Q: Which surface of the target does this binder cover?

A: A long, mostly helical face of a WXG100 family type VII secretion target from Actinoallomurus. Aromatic and aliphatic side chains run along it, interspersed with charged residues and histidines. Every structure and every effect on binding discussed here is computed rather than measured.

Q: The target sequence is: MSDVIGGSPEQMQQLARIFGKHSQGLQALIKDLNGHTVNSDAIWKGDHATKFRASWQEAKASFDKMASALQEADRFIKSKAQSLDQWQH

The starting minibinder, with 63 residues in three helices, is: MSAAEIGERLLRRLEDFLADEELRRLQREYLPPLEGDYRPIRRFARAYREAVAAEEAAERRAA

Backbone model:
């Protein structure tokens, strides 16, 4: 058995919480950036504003993948920790 | 709060994310490689910094 994630169920649950915290923080940042970027069209004019808005969609796609990966890691590690705890008790 | 000030606050949060070494380490150790995922985000951050700077300059001239 190769358990790359680590030892005890408690340590795995703590790791999962760290992934969850980062996922929540990133999702909040994405929401705020998206809202500001979309709303800036009415306020910020000019070439620099147009350029930053044009670059947002690809960045958002990358952001969303990262947030999803962190959320899935949180769920996966919690599930593995619960399974191991069940077998060790 | 001005548009430039809102932009600067959000830009700082974005730059803090890009500087977060704990998150990078976790991704490297426990997740499939996200190679290339940061490139669009860094490109956006650069364009955003330029847009905030331009807006700040415009607001100062108008004030």
């Amino acid at each position: 058995m190769s358990d790359v994630i680590g030892g005890s169920p408690e340590q795995m649950q703590q790791l999962a919480r760290i992934f969850g915290k980062h996922s929540q923080g990133l999702q909040a940042l994405i929401k705020d950036l998206n809202g500001h970027t979309v709303n800036s069209d009415a306020i910020w004019k000019g070439d620099h504003a147009t350029k930053f808005r044009a670059s947002w969609q690809e960045a958002k796609a990358s952001f969303d993948k990262m947030a999803s990966a962190l959320q899935e890691a949180d769920r996966f590690i919690k599930s593995k920790a619960q399974s191991l705890d069940q077998w060790q008790h | 709060m001005s548009a430039a000030e809102i932009g600067e606050r959000l830009l700082r949060r974005l730059e803090d994310f890009l500087a977060d070494e704990e998150l990078r380490r976790l991704q490297r150790e426990y997740l499939p490689p996200l190679e290339g995922d940061y490139r669009p985000i860094r490109r956006f951050a650069r364009a955003y910094r330029e847009a905030v700077a331009a807006e700040e300059a415009a607001e100062r001239r108008a004030a």

Each variant is made from, and compared with, the best design so far, called the reference. Does the binder edit R9Y gain or lose affinity?

A: Neither, as predicted. Position 9, in the binder's first helix, makes no steady target contact as arginine or tyrosine, which probably explains the indifference. The starting design remains the reference.

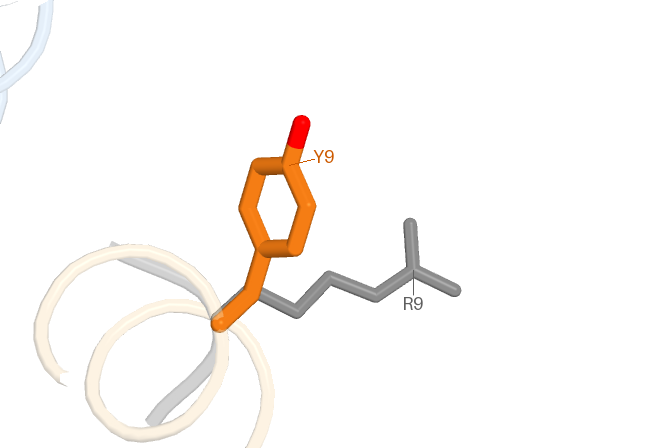
R9Y is shown with the old side chain gray and the new one orange; target residues, otherwise blue, are too distant to appear. Here and below, any dashes link polar atoms that lie close in one sampled model; the text counts only contacts that most of the models share.

Q: Does L23Q improve binding?

A: No, predicted binding is far worse. Leu23, in the binder's second helix, rests against target His22 and Leu70. With glutamine, the binder cannot be placed reliably. A polar amide presumably suits this greasy contact poorly, and leucine stays.

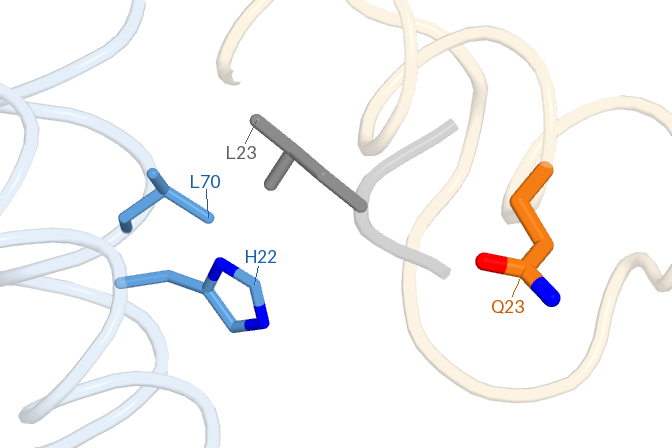
L23Q is laid onto the reference pose beside target His22 and Leu70.

Q: Does F44S/E55I undermine what the reference does well?

A: Yes, severely, in the prediction. On the binder's third helix, Phe44 lies among target Leu33, Phe52, Ser55, Trp56 and Ala59, while Glu55 touches target Trp44. The variant has no dependable bound arrangement and is dropped. Swapping a large ring for serine probably empties a hydrophobic pocket, although the two edits' effects cannot be separated.

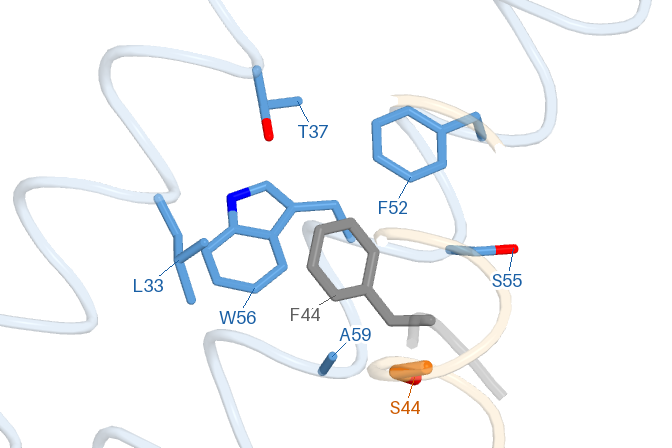
F44S is shown among target Leu33, Thr37, Phe52, Ser55, Trp56 and Ala59.

Q: Does L26Y/Y30F gain or lose affinity?

A: It loses predicted affinity and is set aside. In the binder's second helix, position 26 keeps target Phe19 and adds Leu15, while position 30 touches both before and after. Elsewhere some contacts form, but binder Phe17 loses target Leu29 and binder Leu31 loses target Phe19. These mixed changes offer no clear explanation.

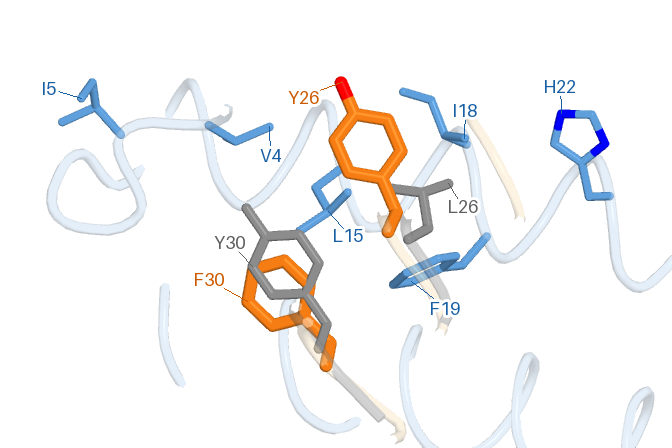
L26Y/Y30F is shown near target Leu15, Ile18, Phe19 and His22.

Q: Does Q27M improve binding?

A: No, it is predicted to be roughly neutral. Gln27, in the binder's second helix, only grazes target Met66, whereas methionine settles against Met66 and Leu70. Losses elsewhere, including binder Glu22's hydrogen bond to target His22, may offset that nonpolar contact. Glutamine stays.

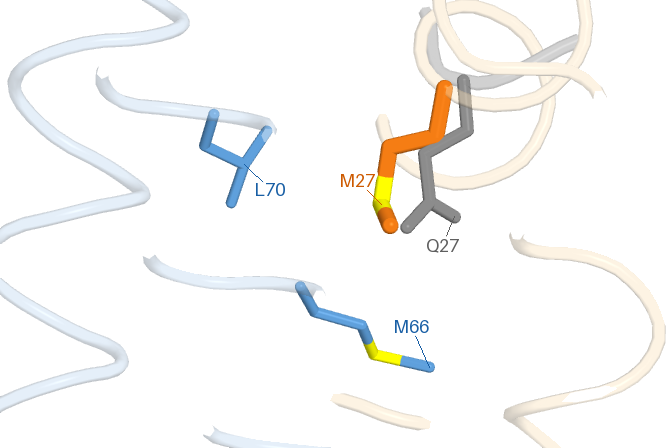
Q27M is shown with target Met66 and Leu70.

Q: Does F17M undermine the reference?

A: Yes, modelled binding falls sharply. Phe17, in the binder's first helix, meets the target's Leu26, Leu29 and Phe63, and methionine yields no trustworthy pose. Hydrophobicity alone seems insufficient: this patch may need a broad, rigid ring. Phenylalanine is retained.

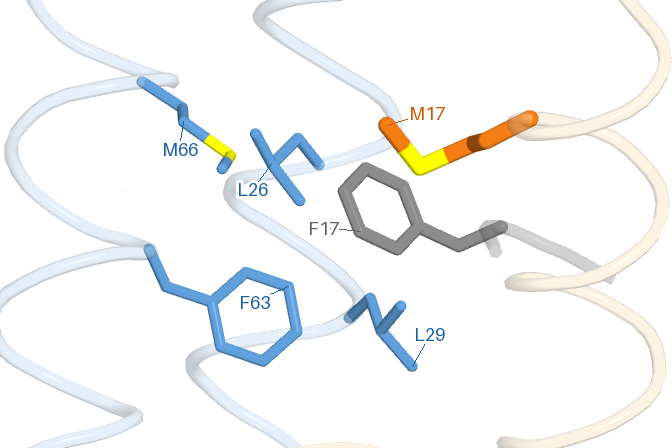
F17M is laid onto the reference pose near target Leu26, Leu29, Phe63 and Met66.

Q: Does affinity rise or fall with L10R/E50F?

A: It is predicted to fall, so neither edit is kept. In the binder's first helix, Arg10 preserves leucine's contacts with target Asp32 and His36, adding a salt bridge and a hydrogen bond, respectively. In its third helix, Phe50 gives up glutamate's salt bridge to target Lys51 and finds no steady partner. Target Trp44 also loses binder Ala3 and Tyr48. The new polar bonds apparently fail to repay the losses, but either edit could be responsible.

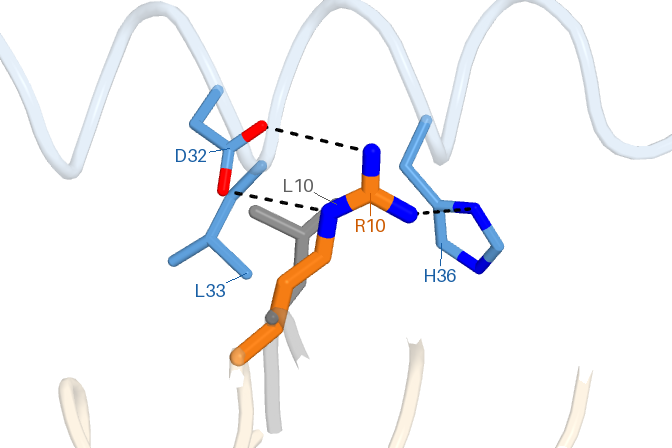
L10R is shown with target Asp32, Leu33 and His36.

Q: Does Y48L improve binding?

A: Yes, predicted binding improves, and this becomes the reference. Tyr48, in the binder's third helix, touches target Leu33, His36, Trp44 and Phe52 and hydrogen-bonds to His36. Leucine keeps only Trp44 and Phe52. Meanwhile binder Leu10 reaches target Leu33, and binder Leu26 reaches target Ile18. The smaller side chain may let the helices seat better overall, even at the cost of a hydrogen bond.

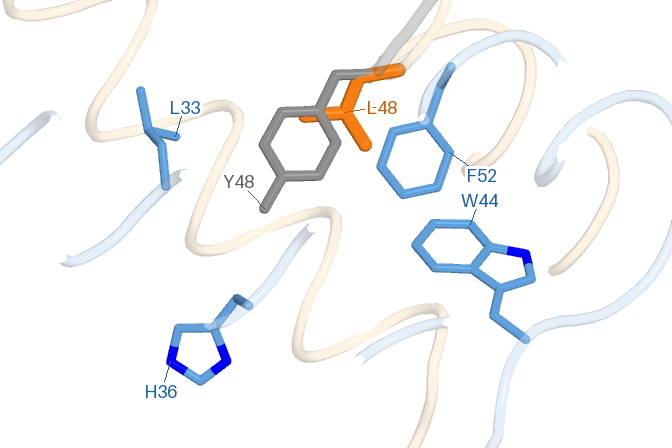
Y48L is shown with target Leu33, His36, Trp44 and Phe52.

Q: Does A3P/E35I undermine that reference?

A: No, it builds on it in the prediction, and both edits join Y48L in the reference. Binder Ala3 touches target Trp44, and proline adds Ile43. Proline is often tolerated at a helix's start, as here, where its ring offers extra nonpolar surface. Position 35, in the binder's third helix, has no steady target contact either way. The contacts point toward proline, but neither edit is tested alone.

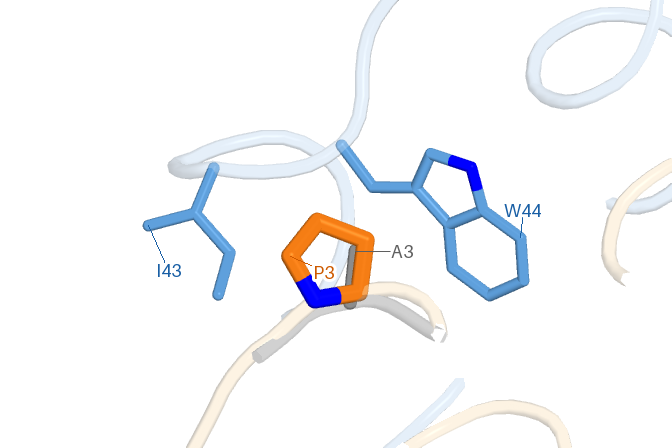
A3P is shown with target Ile43 and Trp44.

Q: Does Y30R gain or lose affinity?

A: It loses computed affinity, so tyrosine stays. Binder Arg30 still lies against target Leu15 and Phe19 and adds a hydrogen bond to the backbone of target Ile5. However, binder Glu22 loses its salt bridge to target Lys21, and binder Leu34 leaves target Met66. A charged group may suit this nonpolar patch less well than tyrosine's ring.

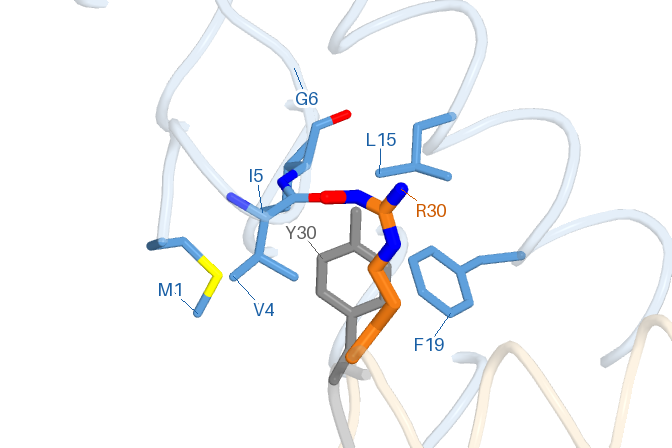
Y30R is shown near target Ile5, Leu15 and Phe19.

Q: Does F44Y improve binding?

A: No, predicted binding is about level, and the reference stands. Binder Tyr44 retains target Phe52, Trp56 and Ala59, loses Ser55 and hydrogen-bonds to Thr37. Elsewhere, the backbone hydrogen bond between binder Asp37 and target Ser62 disappears. The pocket seems to accept either ring without rewarding the hydroxyl.

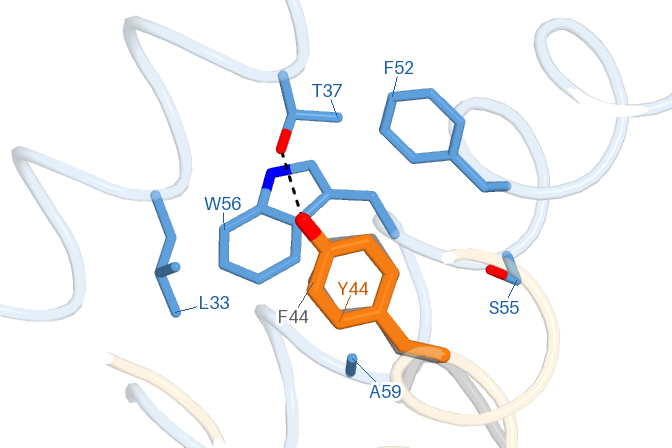
F44Y is shown among target Leu33, Thr37, Phe52, Ser55, Trp56 and Ala59.

Q: Does L10F undermine the reference?

A: Yes, it weakens predicted binding and is discarded. Binder Phe10 keeps leucine's contacts with target Leu33 and His36 and adds Asp32, but binder Pro3 and Ile6 both lose target Ile43. The bulkier ring may nudge the start of the first helix away.

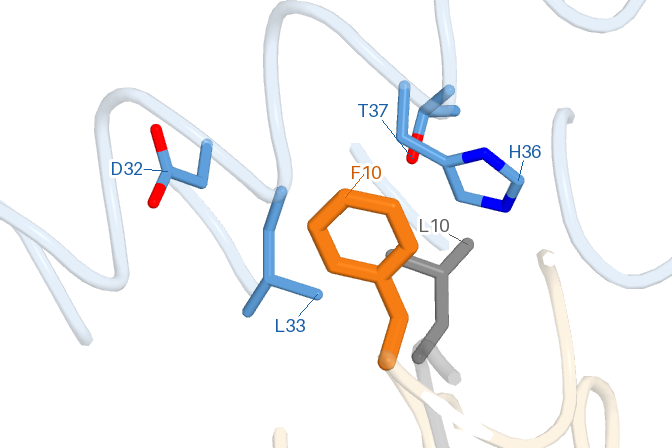
L10F is shown with target Asp32, Leu33, His36 and Thr37.

Q: Does R9Y/L48V gain or lose affinity?

A: Neither gain nor loss is predicted, so the reference holds. Binder Arg9 only brushes target His36, while tyrosine now lies against His36 and Asp32 and hydrogen-bonds to the latter. Binder Val48 keeps target Phe52 but loses leucine's contact with Trp44. The effects may cancel, or both may be small.

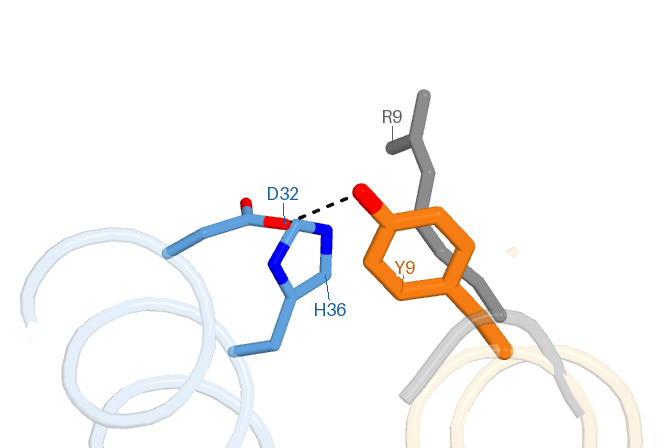
R9Y is shown with target Asp32 and His36.

Q: Does L48I/E55S improve binding?

A: No, it is modelled as roughly neutral and is not adopted. Binder Ile48 holds target Phe52 but loses Trp44, and binder Ser55 scarcely reaches that tryptophan, which glutamate touches. Binder Ile6 picks up target Trp44 and binder Leu10 gains target Phe52, so the first helix may compensate.

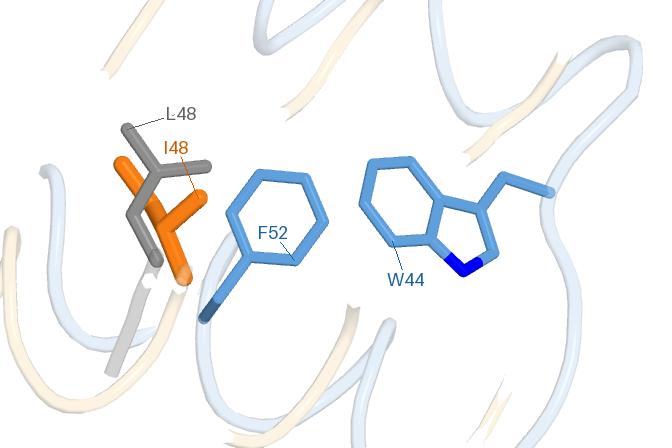
L48I is shown with target Trp44 and Phe52.

Q: Does P3L/L14H undermine the reference?

A: Yes, predicted binding is far poorer, and both edits are dropped. In the binder's first helix, Pro3 meets target Ile43 and Trp44, and Leu14 meets target Phe63. The variant has no convincing placement. Putting polar histidine into a hydrophobic contact is a plausible cause, though replacing proline may contribute.

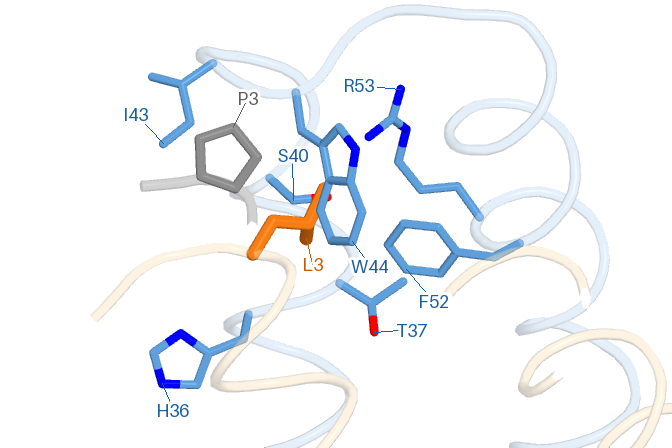
P3L is laid onto the reference pose near target Ser40, Ile43 and Trp44.

Q: Does affinity rise or fall with E22L/L26I?

A: It falls steeply in the prediction, leaving the reference unchanged. In the binder's second helix, Leu22 still touches target His22 but lacks glutamate's hydrogen bond to it and salt bridge to target Lys21. Binder Ile26 keeps leucine's partners, target Ile18, Phe19 and His22. The lost polar bonds are the visible suspect, but isoleucine's branching near the backbone could also disturb the helix.

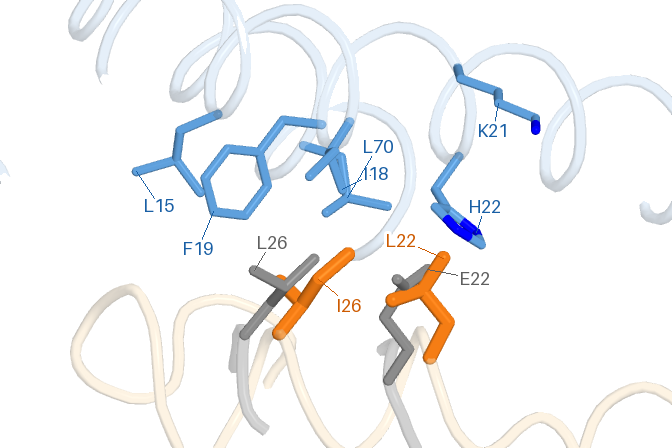
E22L/L26I is shown near target Ile18, Phe19, Lys21 and His22.

Q: Which design is best overall?

A: The one carrying A3P/E35I/Y48L. Its predicted binding is far better than the starting design's, and its interface is modelled with confidence. Its sequence is: MSPAEIGERLLRRLEDFLADEELRRLQREYLPPLIGDYRPIRRFARALREAVAAEEAAERRAA

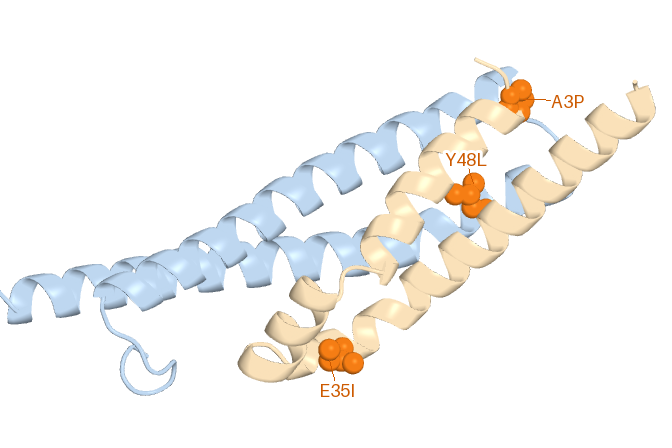
The whole final complex shows the target in pale blue and the binder in pale orange, with the A3P/E35I/Y48L side chains as orange spheres.

Q: What does this target want from a binder?

A: The predictions favor a closely fitted hydrophobic face. At its center, binder Leu14, Phe17 and Ile41 gather around target Phe63, and binder Leu23 covers target His22 and Leu70. Binder position 17 prefers phenylalanine to methionine, while position 44 takes phenylalanine or tyrosine against target Phe52 and Trp56. At one end, binder Leu26 and Tyr30 suit the patch around target Phe19.

At the other end, near target Trp44 and Phe52, binder position 48 favors leucine over tyrosine, with valine and isoleucine tolerated alongside other edits. Binder Pro3, beside target Ile43, is favored as a pair with Ile35.

Salt bridges border this face, joining binder Arg13, Glu22, Asp37, Arg43 and Glu50 to target Asp32, Lys21, Lys65, Glu58 and Lys51, respectively. Binder Glu22 and Glu50 look worth keeping, although each is replaced only alongside another edit.

The predictions argue against polar or tiny side chains in the hydrophobic center, extra bulk at binder position 10, and arginine at 30. They also caution against chasing individual hydrogen bonds, since an added bond can come with lost contacts elsewhere.